User: Which surface of the ESAT-6-like protein from Amedibacillus dolichus does this antibody Fv cover?
Target: MIIQVEPQKLEQGALRIEQQSSLYEKSYQRLLQNVEAMQKGWQGKDNQAFTAQIEGFRKDFIQMHDLMLEYAAFLRLGANLYRKTQEERTMQARRLAN
Starting Fv: VH: QVQLQQSGAELSKPGASVKMSCKASGYTISFYAMHWIKQRPGQGLEWIGYISLLRRATEYNQNFKDKATLTADKSSSTAYMELSSLTSEDSAVYYCARGDRELDYWGQGTTLTVSS VL: DIQLTQSPSSLAVSAGDNVTMSCKSSQSLPSPNGIIDALAWYQQKPGQSPKLLIYWAAIRASGVPDRFTGSGSGTDFTLTISRVQVEDLAIYYCHQYRSPWTFGGGTKLEIK

Predicted starting complex, target first:
């Protein structure tokens, strides 16, 4: 079994992850906005405990968004390396065919 | 469309204070941090600090802790930076820029001139 | 504090050339999950505010032409501009976003 990687497919995958990360960000921002609206109706110690839990979720949402973008960036770096290698092989093949 | 519109040029005297603004439109200002950046004539970019309503946090470059004060008002969608005890070294263009990490949208800049 | 050193400080090239510029960090810039590096590139044309080109070392910002490529890792990062065009005349800054945030000194690109 031969595994081949095309730089264009790595870039397409990175683009899809970037697009999904944008949708994910919009979704968790909307969720946090709804939670903020609920908090305005609460008073006292229960509000303080709920706020601390929501801050923990906020950090998790941000970390997952970062993870998506970090992975997309890794794919793009890989594509750049493969593209350079493919260009070198193509130039060698054309010289040899002549 | 995201836009950051900064207040107009300021002419101030040494020892005074100035407060400049950055009005955000096209997004909810509380969802992203607002950074402030200084650029003296012919020089590079220097980070001043940021404010984030979402994270309930402010951070300052140590060089600006006693110089700059960052605030924001969600209802007017406006971020503010106040510079105190002005000197000629504060003469620069000041940018606001949006982002939690990279700075994806920048204002047009506010020029501050401090002269006697 | 993390220092970013850009080189060269300036260069002049002909339209159509490929250009590579360097940003070196005084220490590593790991992203929160350690997969990539927390580094961005900005373009500032004369009389304009900076514009984001690249973030997370390699992701092009929306609307940035594919002739702009970010690469590198650890402490050594590069920005490559393929087939430079006249409108690419600008100063290019690298930026790291591990607190405290810092910028490189810039690389001025001129077109002959």
């Amino acid at each position: 079994m031969i595994i081949q990687v095309e730089p264009q497919k790595l870039e397409q995958g990175a683009l899809r992850i970037e697009q999904q990360s944008s949708l994910y960000e919009k979704s968790y921002q909307r969720l946090l906005q709804n939670v903020e609206a609920m908090q305005k109706g609460w008073q006292g110690k229960d509000n303080q405990a709920f706020t601390a839990q929501i801050e923990g979720f906020r950090k998790d949402f941000i970390q997952m968004h970062d993870l998506m973008l970090e992975y997309a960036a890794f794919l793009r770096l890989g594509a750049n390396l493969y593209r350079k290698t493919q260009e070198e092989r193509t130039m060698q093949a054309r010289r040899l065919a002549n | 469309q995201v836009q950051l519109q900064q207040s107009g040029a300021e002419l101030s005297k040494p020892g005074a204070s100035v407060k400049m603004s950055c009005k955000a439109s096209g997004y909810t200002i509380s969802f992203y941090a607002m950074h402030w950046i200084k650029q003296r004539p012919g020089q590079g970019l220097e980070w001043i600090g940021y404010i984030s309503l979402l994270r309930r946090a402010t951070e300052y470059n140590q060089n600006f802790k006693d110089k700059a004060t960052l605030t924001a008002d969600k209802s007017s969608s406006t971020a503010y930076m106040e510079l105190s005890s002005l000197t000629s070294e504060d003469s620069a263009v000041y940018y606001c820029a949006r982002g939690d990490r990279e700075l994806d949208y920048w204002g047009q800049g506010t020029t501050l001139t401090v002269s006697s | 504090d993390i220092q970013l050193t850009q080189s060269p400080s300036s260069l002049a090239v002909s339209a159509g050339d490929n250009v590579t510029m360097s940003c070196k960090s005084s220490q590593s810039l790991p992203s929160p999950n350690g997969i990539i590096d927390a580094l961005a590139w900005y373009q500032q044309k004369p009389g304009q505010s900076p514009k984001l080109l690249i973030y997370w070392a390699a992701i092009r910002a929306s609307g940035v032409p594919d002739r702009f490529t970010g690469s590198g890792s650890g402490t050594d990062f590069t920005l490559t501009i393929s087939r430079v065009q006249v409108e690419d005349l600008a100063i290019y800054y690298c930026h790291q976003y591990r607190s405290p945030w810092t910028f490189g000194g810039g690389t001025k690109l001129e077109i002959k």

Advisor: A helical face, with acidic E25, E55, D66 and E70 and a hydrophobic patch at A73, F74 and L77. Antibody residues are marked VH or VL, target residues are unmarked, and numbering is sequential along each chain. All structures and binding outcomes here are computed, not measured. Each mutant builds on the best design so far, the incumbent, and is compared with it.

User: What does VL S31→E/G34→D do to binding?

Advisor: Greatly reduced binding is predicted, with no reliable pose. VL S31 hydrogen-bonds to E70 and VL G34 grazes it, so the new acids probably repel that glutamate.

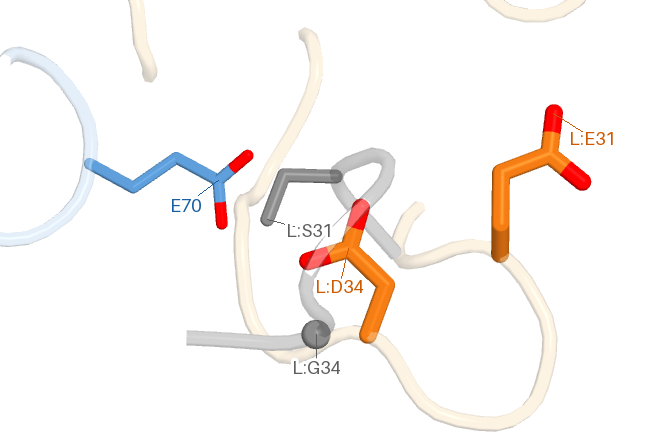
VL S31→E/G34→D overlaid on the earlier pose near E70, with old side chains gray, new ones orange and target residues blue. Here and below, any dashes link polar atoms that lie close in one sampled model; the text follows the consensus of the predictions, so the two can differ.

User: How would you classify VL G34→L/I36→R?

Advisor: Strongly affinity-reducing in the prediction, which cannot place the antibody with confidence. VL I36 rests against E70, A73 and L77, where arginine may bury a charge. The added bulk at VL 34 could also interfere.

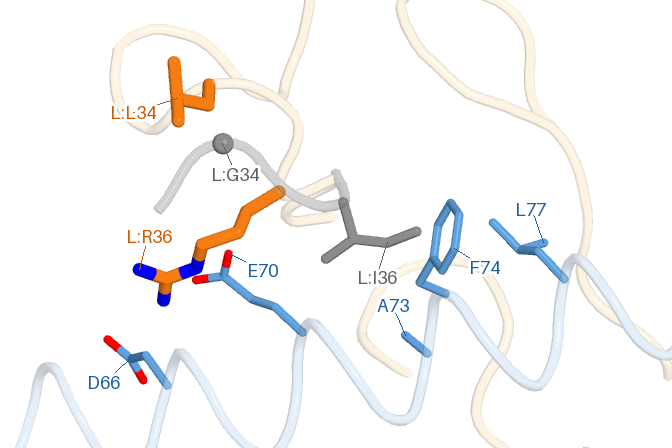
VL G34→L/I36→R overlaid on the earlier pose near E70, A73 and L77.

User: Is VH F31→S/R56→V plus VL N33→D a stronger binder?

Advisor: No, it is predicted to be far weaker, without a dependable pose. It gives up the VH F31 ring against Q29 and Q33 and the VH R56 salt bridge to E55, and acidifies VL N33, a hydrogen-bond partner of E70. Any could be responsible.

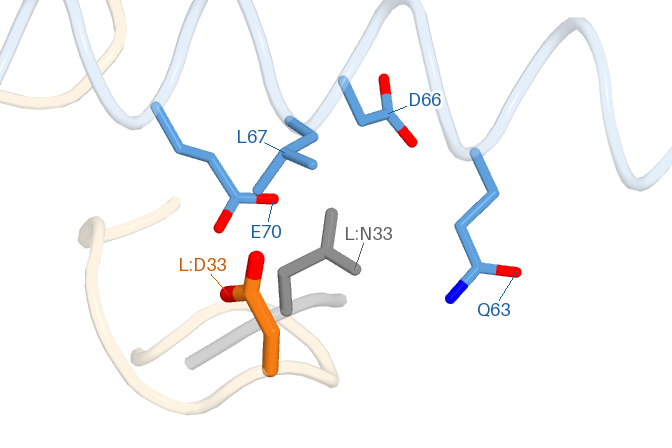
VL N33→D overlaid on the earlier pose near Q63 and E70.

User: What follows from VH R55→Q plus VL I35→R/R60→L?

Advisor: Sharply reduced predicted binding, and an uncertain pose. VL I35 lies against E70, Y71 and F74, a partly aromatic site that may disfavor arginine. VH R55 only brushes the target, and VL R60 sits near like-charged R76, but no change is isolated.

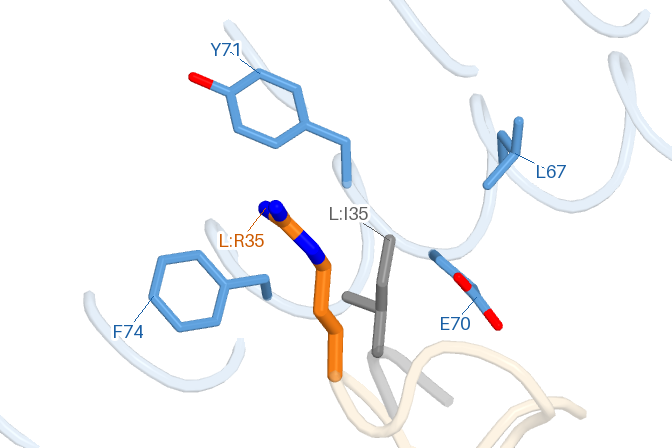
VL I35→R with E70, Y71 and F74.

User: How does VL I36→D classify?

Advisor: Strongly affinity-reducing, as modelled, with no trustworthy pose. This one change suffices, probably because it replaces nonpolar contact with A73 and L77 by a negative charge beside E70.

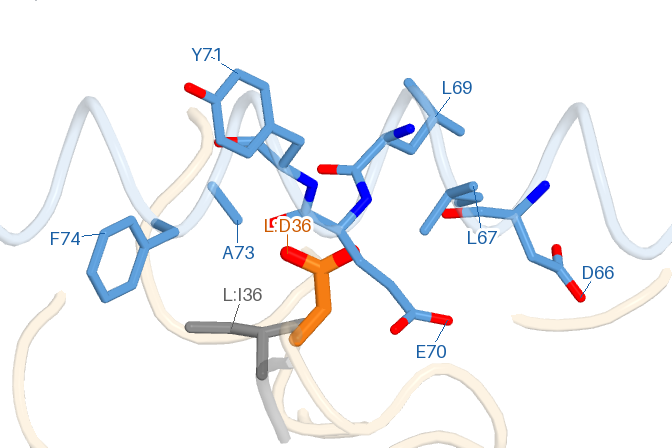
VL I36→D overlaid on the earlier pose near E70, A73 and F74.

User: Does VH Y32→H plus VL S31→V/P32→T bind more strongly?

Advisor: No, it is predicted to bind about as well, in a shifted pose. VH 32 loses its hydrogen bond to E25 and VL 31 its bond to E70, but VL T32 forms one to E70, perhaps compensating.

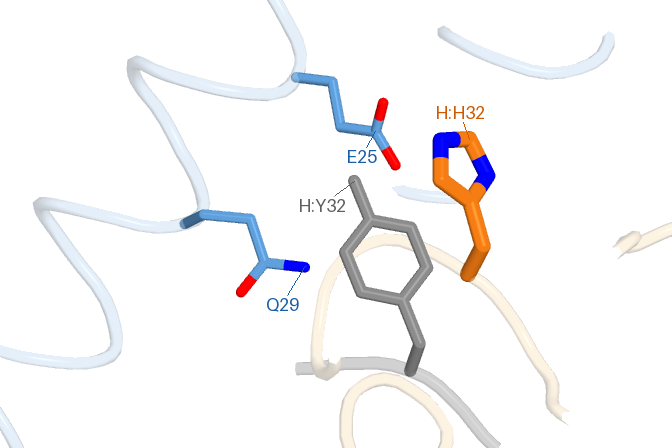
VH Y32→H with E25 and Q29.

User: What is the consequence of VH F31→Y?

Advisor: Essentially unaltered predicted binding. The pose shifts, and the ring moves from Q29 and Q33 to E25, K26 and Q29. VH R55 gains a salt bridge to D66 while framework VH K74 loses one to E36, so gains and losses may cancel.

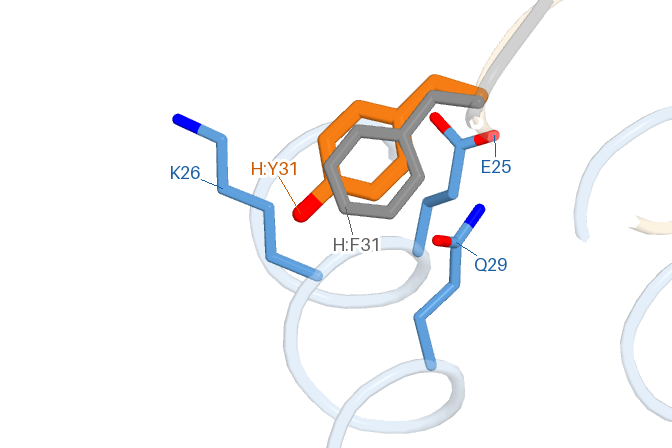
VH F31→Y near E25, K26 and Q29, with the old binder overlaid on the new pose.

User: Which class does VH L54→I fall in?

Advisor: Neutral, by prediction. Both isomers lean on R58, so the branching seems to matter little here.

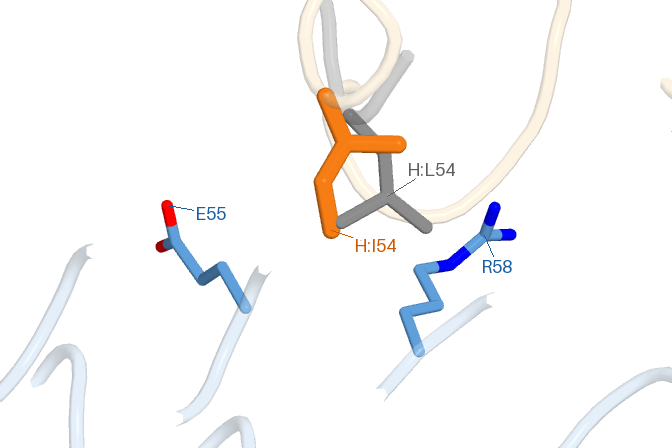
VH L54→I near E55 and R58, with the old binder overlaid on the new pose.

User: Is VH R55→K plus VL S31→T/D37→Y stronger?

Advisor: No, it is computed to be far weaker, with no reliable placement. The old contacts hardly explain this: threonine keeps the hydroxyl that VL S31 offers E70, VH R55 only grazes the target, and VL D37 makes no stable contact.

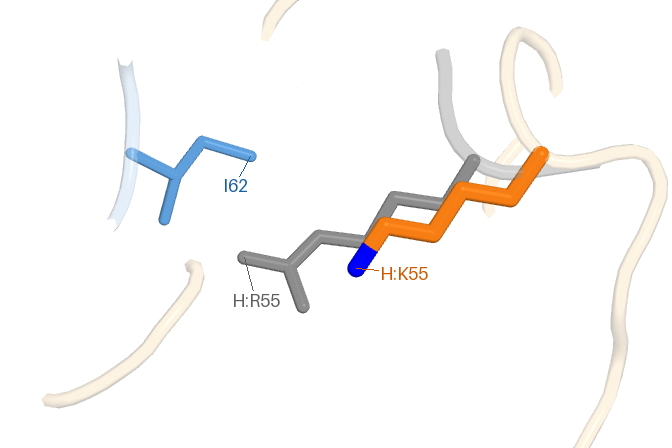
VH R55→K overlaid on the earlier pose near I62.

User: What does VH Y32→R plus VL I35→L do?

Advisor: Enhanced binding is predicted, making this the incumbent. VH R32 turns a hydrogen bond with E25 into a salt bridge. VL L35 still meets E70, Y71 and F74, though its backbone bond to E70 goes, and VH R55 now pairs with D66. Better charge matching is a plausible cause, but the two changes share the credit.

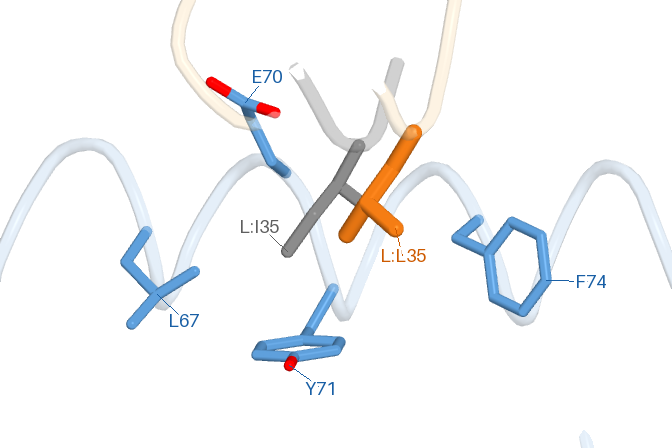
VL I35→L with E70, Y71 and F74.

User: How would you class VH F31→Y plus VL S31→H?

Advisor: Predicted neutral. Either ring at VH 31 touches Q29. VL H31 loses hold of E70, as does VL N33, while VL I36 regains A73 and the VL A58 backbone bonds to N80, possibly offsetting that.

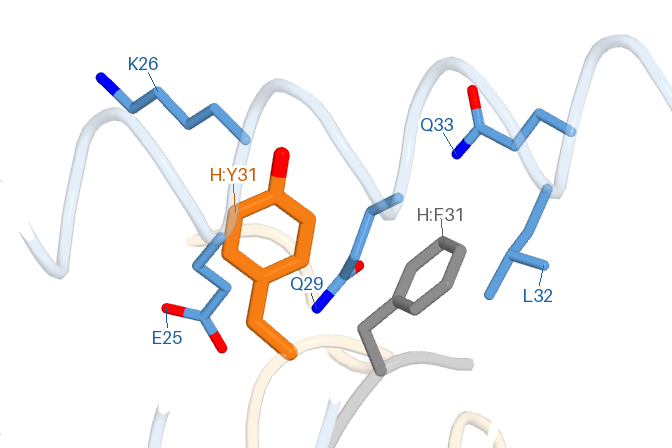
VH F31→Y with E25, Q29 and L32.

User: Is VH R56→L plus VL L35→F a stronger binder?

Advisor: No, it is modelled as weaker. VH L56 loses the E55 salt bridge, and VL F35 trades Y71 and F74 for L67, suggesting the ring fits poorly. Contacts with L77 also disappear.

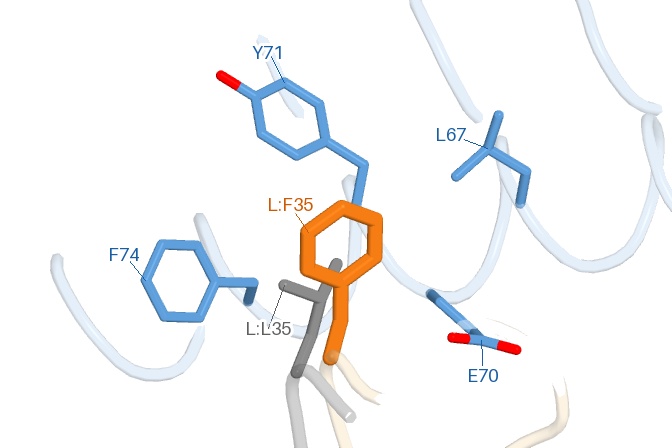
VL L35→F with L67, Y71 and F74.

User: What happens with VH R32→Q plus VL L35→I?

Advisor: Predicted binding is greatly reduced. Uncharged VH Q32 no longer holds E25, and VL I35 keeps E70 and F74 but misses Y71. Since the starting design tolerates that isoleucine, the lost E25 contact is the likelier cause.

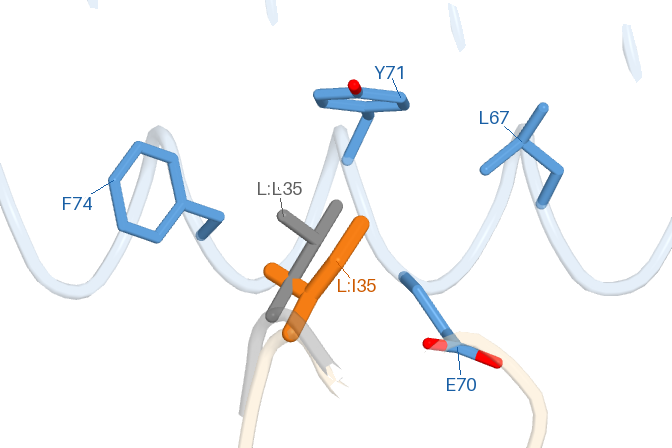
VL L35→I with E70, Y71 and F74.

User: How does VH L54→Y plus VL N33→H classify?

Advisor: Affinity-reducing, in the prediction. VL H33 preserves the asparagine's contacts with L67 and E70. VH Y54 keeps I62 but swaps Y28 for R58, so its bulk may be at fault, though the contacts leave this open.

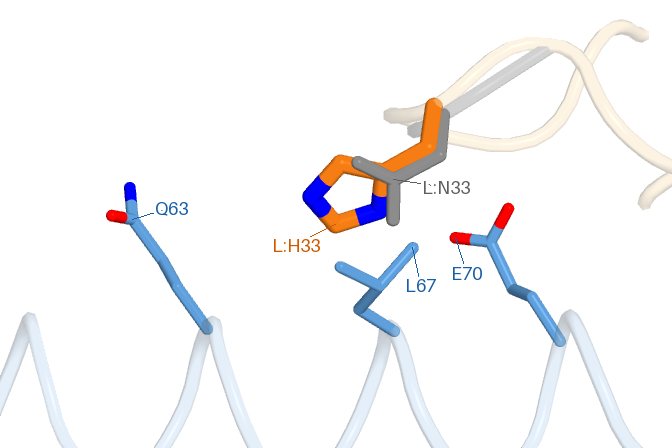
VL N33→H with Q63, L67 and E70.

User: Does VL I36→L bind more strongly?

Advisor: Yes, it is predicted to be stronger, and it becomes the incumbent. Leucine keeps E70 and F74 and exchanges L77 for A73, while VH F31 gains contact with E25 and VH R56 with R58. Moving the branch away from the backbone apparently seats the antibody better.

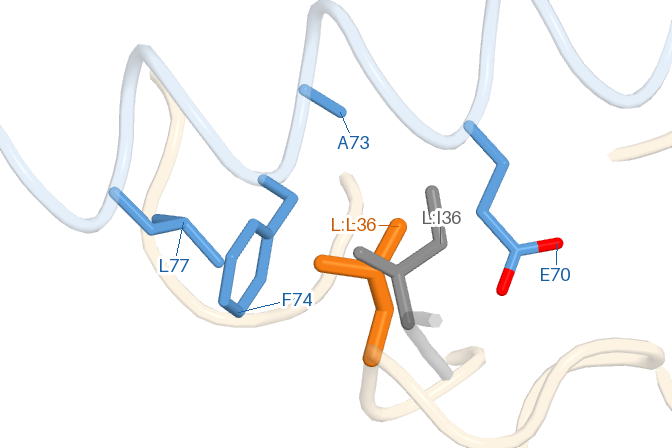
VL I36→L with E70, A73, F74 and L77.

User: What is the effect of VH T28→D plus VL S31→N/P32→S?

Advisor: Enhanced predicted binding, so all three changes enter the incumbent. VL N31 keeps the hydrogen bond to E70 and adds close contact, and VH R101 gains a salt bridge there as VL N33 lets go. VH D28 loses the threonine's bond to Q29, and VL 32 still only skims E70. The reorganization around E70 may explain the gain, but no single change can be credited.

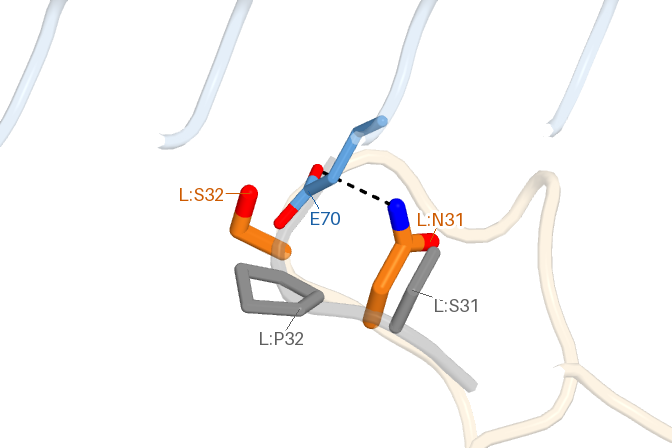
VL S31→N/P32→S with E70.

User: Which class fits VH D28→A/L54→E/R101→Y?

Advisor: Affinity-reducing, as computed. VH Y101 hydrogen-bonds to E70 but forfeits salt bridges to D66 and E70. VH E54 leaves R58 and F61, bonding to Y28 and Q29 but approaching like-charged E25. VH F31 loses Y28, L32 and F61, and VH A28 loses only a faint touch on Q29. Poorer charge matching and packing probably both contribute.

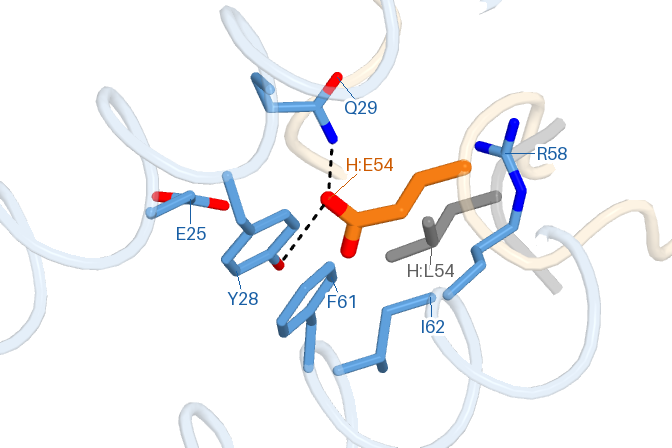
VH L54→E with E25, Y28, R58 and F61.

User: Which design comes out best, and what does this target want?

Advisor: The incumbent with VH T28→D/Y32→R and VL S31→N/P32→S/I35→L/I36→L has a confidently modelled interface and is predicted to bind far better than the start.
Final Fv: VH: QVQLQQSGAELSKPGASVKMSCKASGYDISFRAMHWIKQRPGQGLEWIGYISLLRRATEYNQNFKDKATLTADKSSSTAYMELSSLTSEDSAVYYCARGDRELDYWGQGTTLTVSS VL: DIQLTQSPSSLAVSAGDNVTMSCKSSQSLPNSNGLLDALAWYQQKPGQSPKLLIYWAAIRASGVPDRFTGSGSGTDFTLTISRVQVEDLAIYYCHQYRSPWTFGGGTKLEIK

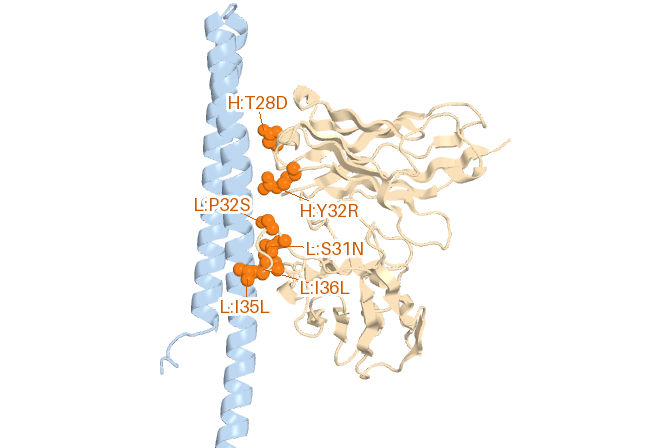
The final complex, target pale blue and binder pale orange, with side chains that differ from the start as orange spheres.

The predictions favor arginines facing the target's acids: VH R32 at E25, VH R56 at E55, VH R55 at D66, and VH R101 at D66 and E70, with VL N31 also hydrogen-bonding to E70.

They also favor an aromatic ring at VH 31 against Y28, L32 and F61, an aliphatic residue at VH 54 against F61 and I62, and leucines at VL 35 and 36 against F74. VL W56 and VL I59 cover A73, the latter reaching L77, though neither is varied.

They disfavor aspartate at VL 36 most clearly. Less certainly, since these changes come in combination, they argue against other acids near E70, arginine at VL 35 or 36, large rings at VL 35 or VH 54, and removing the salt-bridging arginines.